# Nanobody design review: a Myxococcota nucleotidyltransferase family protein

The target was a nucleotidyltransferase family protein from Myxococcota.

Target sequence: MKLTRLGAVILAAGAGTRLGGVAKALLRRGEQTFLERIVATARTIGLCDAVVVVGPPFGEAVAAHARDLGLRVVDNPDPARGMASSIGLGFAAISTGDSDAAWLWPVDHPDVSAATLRALVAMLDDHGVAQPRYQDRGGHPPLIARALWPALAACEAGTPTAREVIAGADVIALAVDDPGVVRDIDTPEALQA

Starting nanobody, numbered sequentially along the chain: QVQLQESGGGLEQPGGSLRLSCATSGVILDDYLLGWYRQAPGKQRELVATFGPRGETYYADFVEGRFTISRDNAKNTVYLQMNGLRPEDTAVYYCHARNLLATTADDADYWGQGTQVTVSS

Folding the sequences together gives this model.
Amino acid sequence: MKLTRLGAVILAAGAGTRLGGVAKALLRRGEQTFLERIVATARTIGLCDAVVVVGPPFGEAVAAHARDLGLRVVDNPDPARGMASSIGLGFAAISTGDSDAAWLWPVDHPDVSAATLRALVAMLDDHGVAQPRYQDRGGHPPLIARALWPALAACEAGTPTAREVIAGADVIALAVDDPGVVRDIDTPEALQA
Amino acid sequence: QVQLQESGGGLEQPGGSLRLSCATSGVILDDYLLGWYRQAPGKQRELVATFGPRGETYYADFVEGRFTISRDNAKNTVYLQMNGLRPEDTAVYYCHARNLLATTADDADYWGQGTQVTVSS
């Protein structure tokens, strides 16, 4: 039986404009920030390394919070150039650690369950990506095998894009009864649900 | 200071082979993502192959098993062995190194000057 050492690349750059220009990572759902919820959930199934990608306008505040949680931080000073540059930076940083696979986790999905994560770990096997699906919608976080990290870390330098790398990989999709995999929290209504 | 210098390009016939070399200085290879890219005139630069710090490799779909990326840490050199060359492989090939220890996107990437590979049609 092989134990997978799990990492996480958490995407926390940018602002929640429909939430009044706030740092989404620092918003609370119950007693925890979004970042706290994500990290707490990931740690219940084993998390040996984590990188939070931060950037303007709230990068310093998010970085301080991430460090208080024991997470590594990398800065993307120009996140407006696209999500691919944050993904590349995060996978370059997580590559320095000992993880065998890593979650690609946007911070606005704080409601993903531990049961979903366990099922994805079990399904990864020798595939490149294990992706959750809810009611036929692809969701977050996918689990990305280390073999793909060089390609994801290289995406900023040319083609392919991070999406193209993931879409072209050996993806196993797992239907889950967890709406948290598709529920992004981008509005005040979503924050209250 | 990080420097990358490619060599080994040239003219070849279809089906032929070339081995590209990238001499590196100012790097500890284990701290870098290493790669080969190519750019034909009028086209976007595209990834050919990468080599990660644990020896993970990735190849673009168009490689189709014909190329192999490797490194020799003792010589500080990265290689691309190119077999089964086709006219569509004609391009300038660039060695690339991305600093995996960078904490910001600025100045994380280093590029060689390129070496021309030409496969006759």

Every structure and binding outcome here came from computation rather than experiment.

## 1. Gly55 to Asp, Asn99 to Asp, Thr104 to Tyr

Swapping binder Gly55 and Asn99 to Asp and Thr104 to Tyr reduced predicted binding relative to the starting design. Positions 55 and 99 had no stable target contact before or after. In CDR3, Thr104 had grazed target Asp75, Pro77 and Leu89, whereas the larger tyrosine rested against Asp75 and Pro77. That closer packing did not explain the loss.

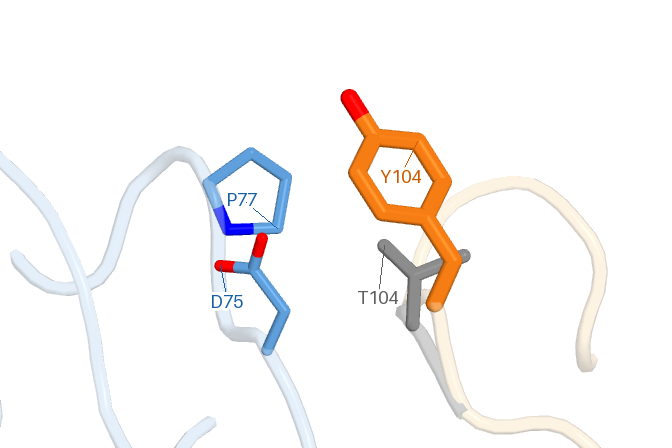
Binder Thr104 to Tyr beside target Asp75 and Pro77, with the old side chain gray, the new one orange and target residues blue. Each close-up shows one of several predicted models, with close polar atoms joined by dashes; the discussion ignores those that don't recur across predictions.

## 2. Asn99 to Asp, Thr104 to Tyr

With only binder Asn99 to Asp and Thr104 to Tyr, the candidate scored far below the start. It could not be placed reliably on the target. It differed from candidate 1 only in lacking Asp55, suggesting that this aspartate had softened the damage despite having no lasting target contact.

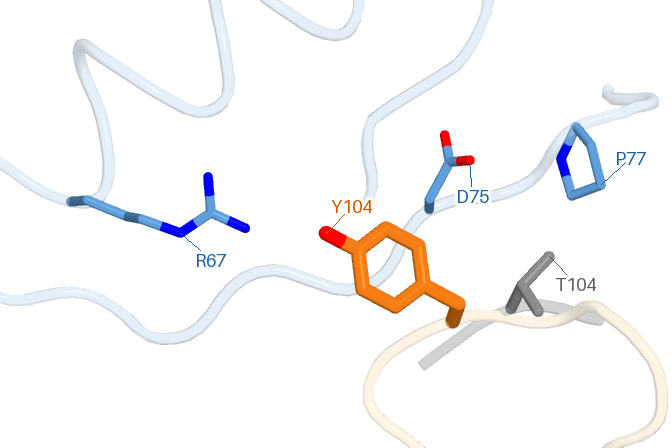
Binder Thr104 to Tyr, with target Arg67, Asp75 and Pro77.

## 3. Arg54 to Glu, Thr103 to Val, Ala105 to Thr

Binder Arg54 to Glu, Thr103 to Val and Ala105 to Thr were together predicted to be very harmful. No dependable pose emerged. In CDR2, Arg54 had hydrogen-bonded to the backbone of target Asp98 and formed a salt bridge with Asp100, so glutamate may have been repelled by that acidic loop. The other swaps could have disturbed the backbone hydrogen bond between binder Thr103 and target Asp75.

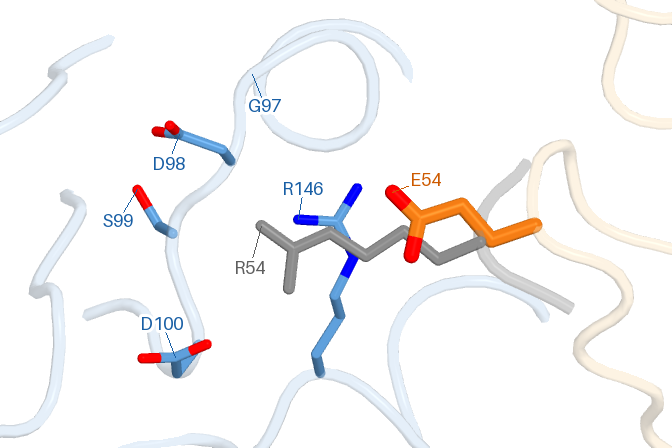
Binder Arg54 to Glu near target Asp98, Asp100 and Arg146.

## 4. Pro53 to Arg, Arg98 to Val, Asp106 to Ala

Predicted binding was sharply reduced by binder Pro53 to Arg, Arg98 to Val and Asp106 to Ala, and the pose became uncertain. Binder Arg98 had lain against target Ala92 and paired with Glu156, a salt bridge valine cannot make. Binder Pro53 had touched target Ser95, and binder Asp106 had skimmed target Pro77. Losing either the charge pair or proline's rigidity could have mattered.

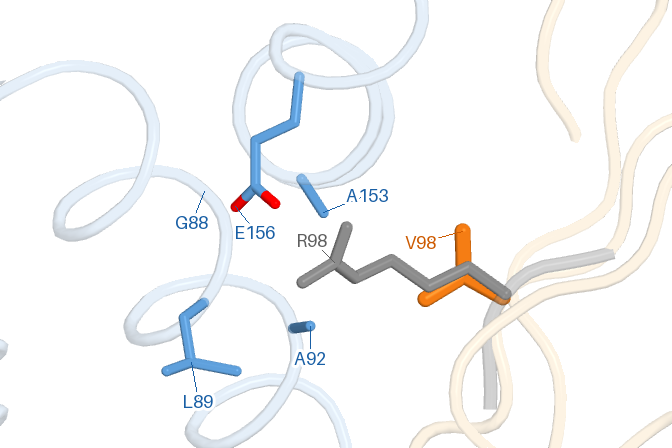
Binder Arg98 to Val, overlaid on the earlier pose near target Ala92, Ala153 and Glu156.

## 5. Leu33 to Met, Tyr58 to Arg, Thr104 to Val

The candidate carrying Leu33 to Met, Tyr58 to Arg and Thr104 to Val fell far below the start, with no trustworthy placement. Binder Leu33 had covered target Pro150, Ala153 and Ala154, while binder Tyr58 had covered target Leu148 and Ala151. This nonpolar helical surface would plausibly suit an aromatic ring better than a charged arginine, although that swap was not tested alone.

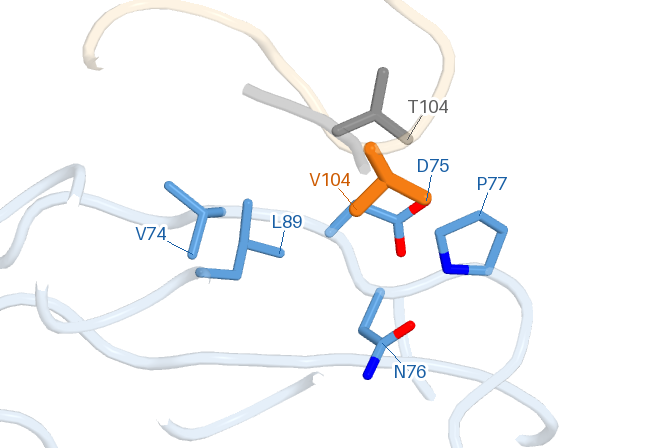
Binder Thr104 to Val, superimposed on the earlier pose beside target Asp75, Pro77 and Leu89.

## 6. Glu56 to Phe, His96 to Thr, Ala105 to Phe

Changing binder Glu56 to Phe, His96 to Thr and Ala105 to Phe greatly reduced predicted binding. Glu56 had lain along target Arg146, Ala147 and Pro150, forming a salt bridge with the arginine, while binder His96 had no consistent partner. Two bulky rings may have been hard to accommodate, but the pose was too uncertain to tell.

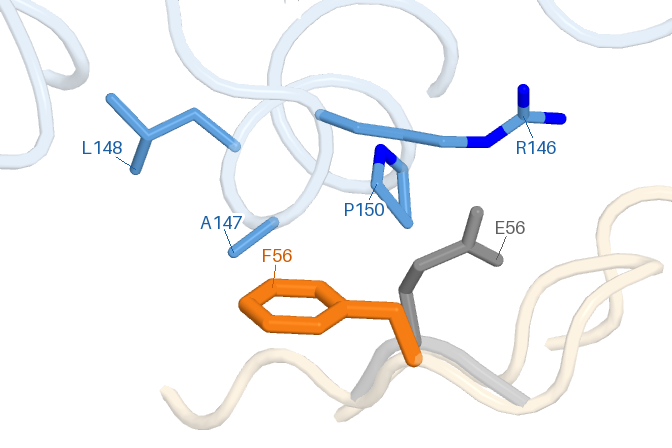
Binder Glu56 to Phe, placed on the earlier pose with target Arg146, Ala147 and Pro150.

## 7. Glu56 to Ala, Thr104 to Ser

The binder swaps Glu56 to Ala and Thr104 to Ser were predicted to be harmful. Ala56 still reached target Pro150 but lost Ala147 and Arg146, including the salt bridge. Binder Ser104 only brushed target Val74, Asp75 and Pro77. Shortening position 56 seemed the likelier cause, though the swaps were not separated.

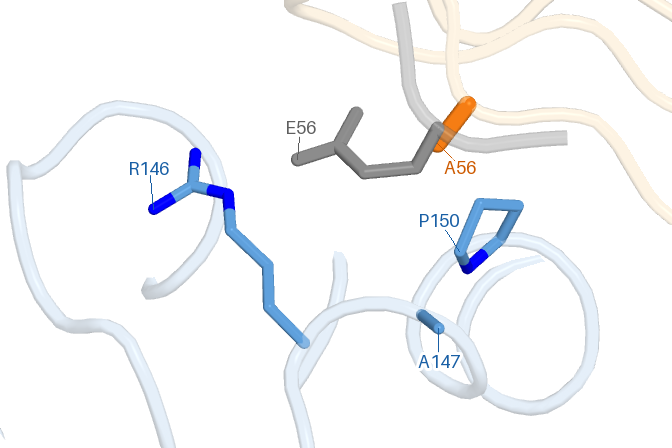
Binder Glu56 to Ala facing target Arg146, Ala147 and Pro150.

## 8. Arg54 to Trp, Ala105 to Glu

Binder Arg54 to Trp with Ala105 to Glu scored far below the start, which remained the best design so far. The complex had no reliable arrangement. Tryptophan could not reproduce the salt bridge to target Asp100, and the new glutamate may have brought negative charge too near target Asp75.

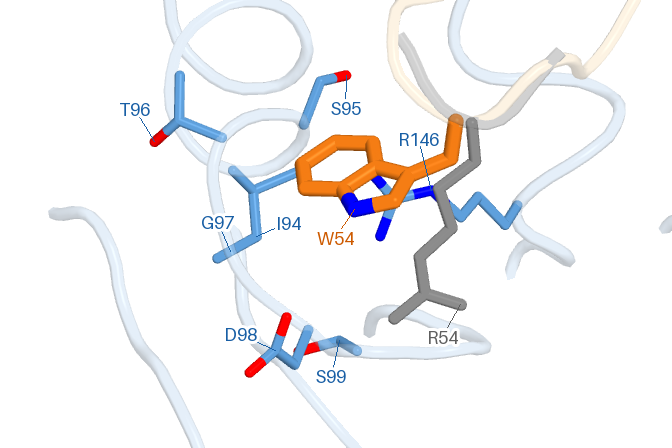
Binder Arg54 to Trp, overlaid on the earlier pose near target Ser95, Asp98 and Arg146.

## 9. Gly55 to Asp, Asn99 to Asp, Leu101 to Arg

Predicted binding was improved by binder Gly55 to Asp, Asn99 to Asp and Leu101 to Arg, and all three were carried forward. Neither aspartate held a target contact, and Arg101 touched target Thr96 more lightly than leucine had. The gains appeared nearby, where binder Arg98 and Thr104 formed hydrogen bonds to the backbones of target Gly88 and Asp75, respectively. CDR3 may therefore have settled differently. Candidate 1 had the same aspartates, so the difference between them lay in adding Arg101, keeping Thr104, or both.

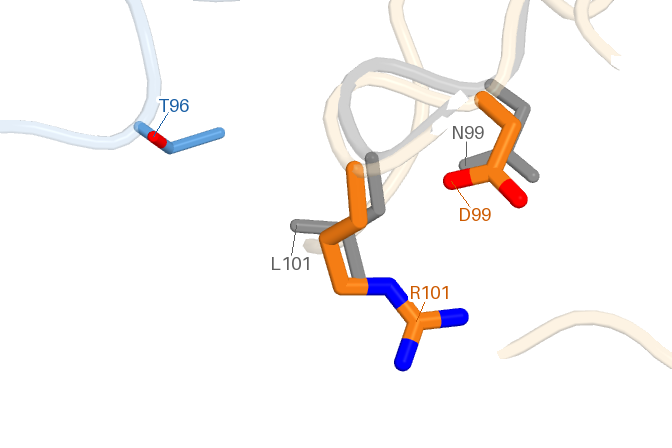
Binder Leu101 to Arg and Asn99 to Asp, shown with target Thr96.

## 10. Arg54 to Asp, Tyr58 to Arg, Thr104 to Ser

Against candidate 9, binder Arg54 to Asp, Tyr58 to Arg and Thr104 to Ser were predicted to be strongly harmful. Without a credible pose, only the earlier contacts offered clues. An acid would have faced target Asp98 and Asp100, and a positive charge would have met nonpolar Leu148 and Ala151. The hydrogen bond from binder position 104 to target Asp75 may also have suffered.

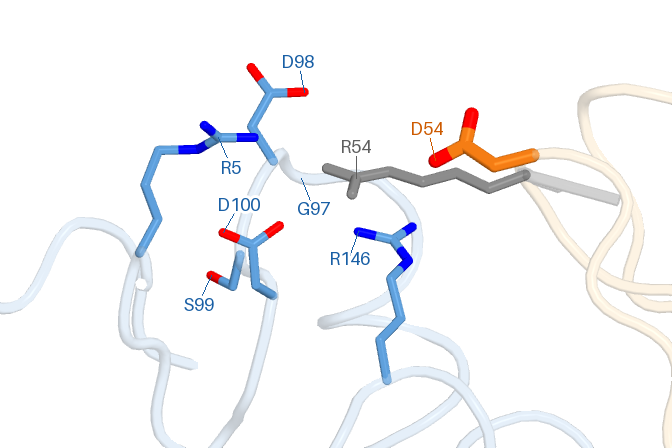
Binder Arg54 to Asp, set on the earlier pose beside target Asp98, Asp100 and Arg146.

## 11. Leu33 to Asn, Glu56 to Ile, Arg101 to His

The candidate with Leu33 to Asn, Glu56 to Ile and Arg101 to His scored above candidate 9 and became the best design so far. Ile56 gave up the salt bridge but lay against target Arg146, Ala147 and Pro150, a wider reach than alanine had managed. Binder His101 settled against target Thr96, and binder Leu100 gained contact with target Ser95.

In exchange, binder Asn33 only skimmed target Pro150 and Ala153, and binder Thr104 lost its hydrogen bond to target Asp75. The added packing may have outweighed these losses, but no single swap could be credited.

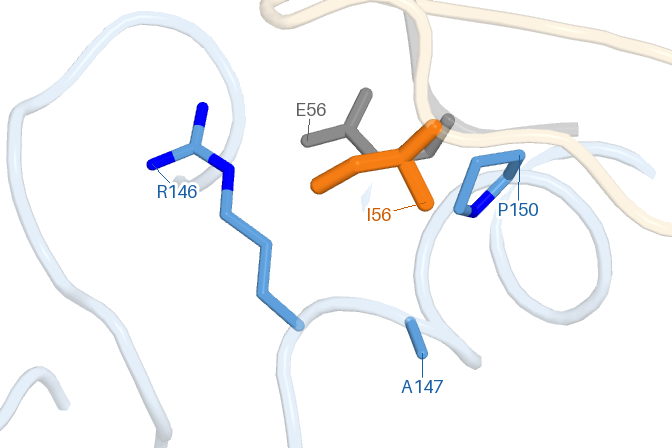
Binder Glu56 to Ile alongside target Arg146, Ala147 and Pro150.

## 12. Gly52 to Asp, Ala105 to Arg

Swapping binder Gly52 to Asp and Ala105 to Arg left predicted binding far below candidate 11 and the pose unresolved. Gly52 had lightly touched target Pro150. Binder Ala105 by now rested on target Leu89 and shared a backbone hydrogen bond with target Asp75. Larger, charged side chains probably fitted poorly at one or both sites.

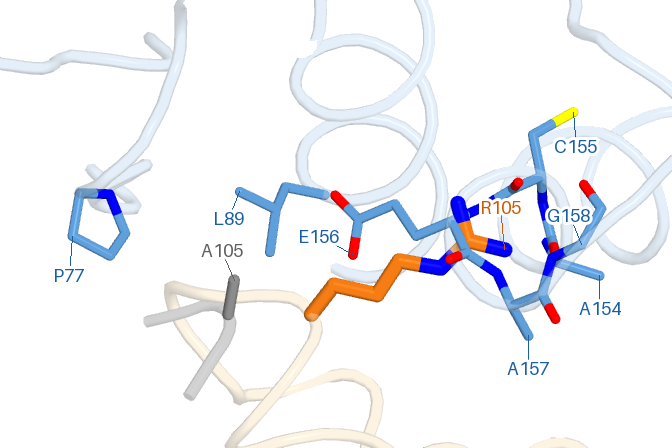
Binder Ala105 to Arg, superimposed on the earlier pose near target Pro77, Leu89 and Glu156.

## 13. Thr50 to Pro, Ile56 to Pro, Leu100 to Ile

A large drop in predicted binding followed binder Thr50 to Pro, Ile56 to Pro and Leu100 to Ile. No convincing placement was found. Thr50 and Ile56 had both contacted target Pro150, and two prolines, which restrict the backbone and lack its amide hydrogen, may have distorted CDR2. Isoleucine's different branching could also have spoiled the fit against target Ala92 and Ser95.

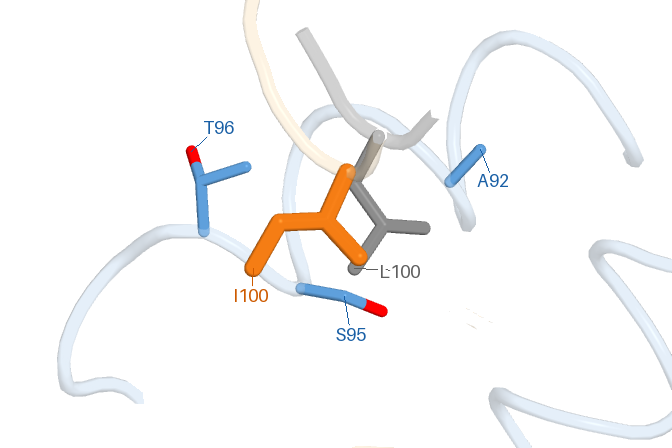
Binder Leu100 to Ile, overlaid on the earlier pose with target Ala92, Ser95 and Thr96.

## 14. Ile56 to Glu, His101 to Lys

Binder Ile56 to Glu and His101 to Lys were predicted to be helpful relative to candidate 11, and both were kept. Glu56 restored the salt bridge with target Arg146 while still touching Pro150. Binder Lys101 maintained contact with target Thr96.

Elsewhere, binder Asn33 and Tyr58 gained packing against target Pro150 and Leu148, respectively, and binder Arg45 hydrogen-bonded to the backbone of target Ala157. Binder Leu47 parted from target Ala154, binder Arg98 left target Ala92, and binder Thr103 lost its backbone bond to target Asp75. The recovered charge pair plausibly contributed, though it was not isolated.

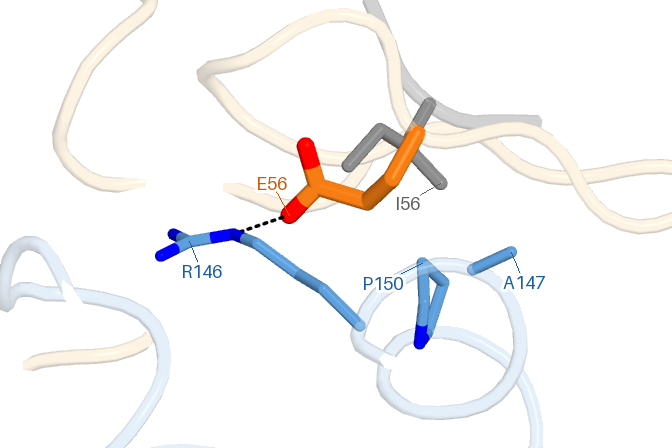
Binder Ile56 to Glu beside target Arg146, Ala147 and Pro150.

## 15. Arg54 to Leu, Tyr58 to Gly, Leu100 to Phe

With Arg54 to Leu, Tyr58 to Gly and Leu100 to Phe, the binder scored far below candidate 14 and could not be positioned with confidence. Leucine's side chain could not hydrogen-bond to target Asp98, and glycine left nothing to cover Leu148 and Ala151. Phenylalanine may also have crowded the site where binder Leu100 had met target Ala92, Ser95 and Thr96.

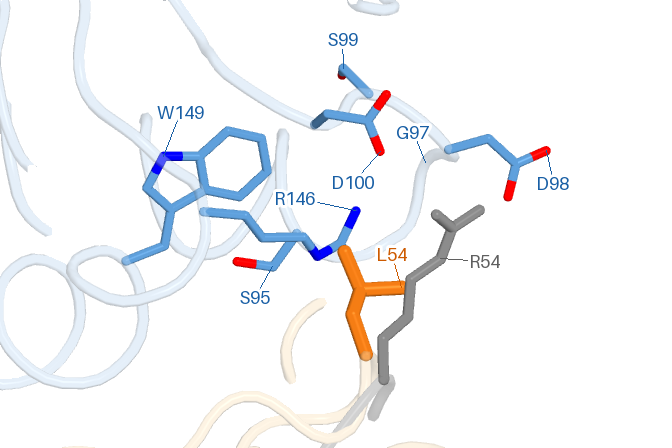
Binder Arg54 to Leu, placed on the earlier pose near target Asp98, Asp100 and Arg146.

## The resulting design and what the predictions favored

Candidate 14 was the best overall, scoring far above the start with a confidently predicted interface. Its net swaps were Leu33 to Asn, Gly55 to Asp, Asn99 to Asp and Leu101 to Lys.

Final sequence: QVQLQESGGGLEQPGGSLRLSCATSGVILDDYNLGWYRQAPGKQRELVATFGPRDETYYADFVEGRFTISRDNAKNTVYLQMNGLRPEDTAVYYCHARDLKATTADDADYWGQGTQVTVSS

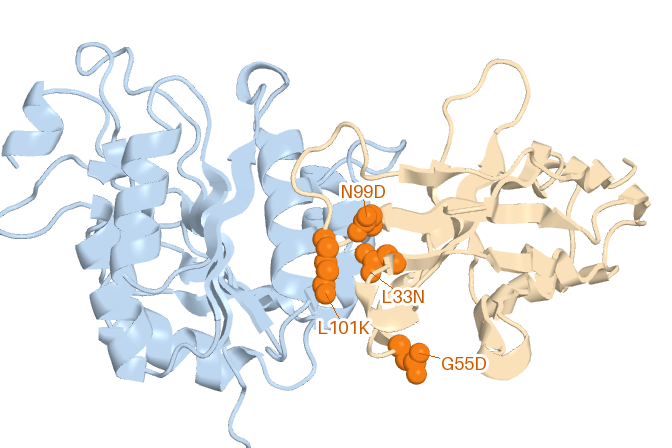
The whole final complex, with the target pale blue, the binder pale orange and side chains that differ from the start as orange spheres.

In CDR2, the predictions favored Arg54 beside the target's acidic Asp98 loop and aromatic Tyr58 over target Leu148 and Ala151. Binder position 56 suited a medium-sized side chain reaching target Arg146 and Pro150, with glutamate in the best design and isoleucine tolerated. Binder Asn33 and Thr50 also met target Pro150.

In CDR3, the favored arrangement had aliphatic Leu100 against target Ala92, Ser95 and Thr96, the long Lys101 side chain against target Thr96, and Arg98 donating a hydrogen bond to the backbone of target Ala153. Binder framework residues Tyr37, Gln44, Arg45, Leu47 and Trp111 engaged the target between Ala151 and Pro160, partly through backbone hydrogen bonds, and were never varied.

Because swaps always came in groups, these preferences remained inferences. The predictions argued against replacing binder Arg54, Tyr58, Arg98, Leu100 or Thr104, enlarging Gly52 or Ala105, and introducing prolines at positions 50 and 56.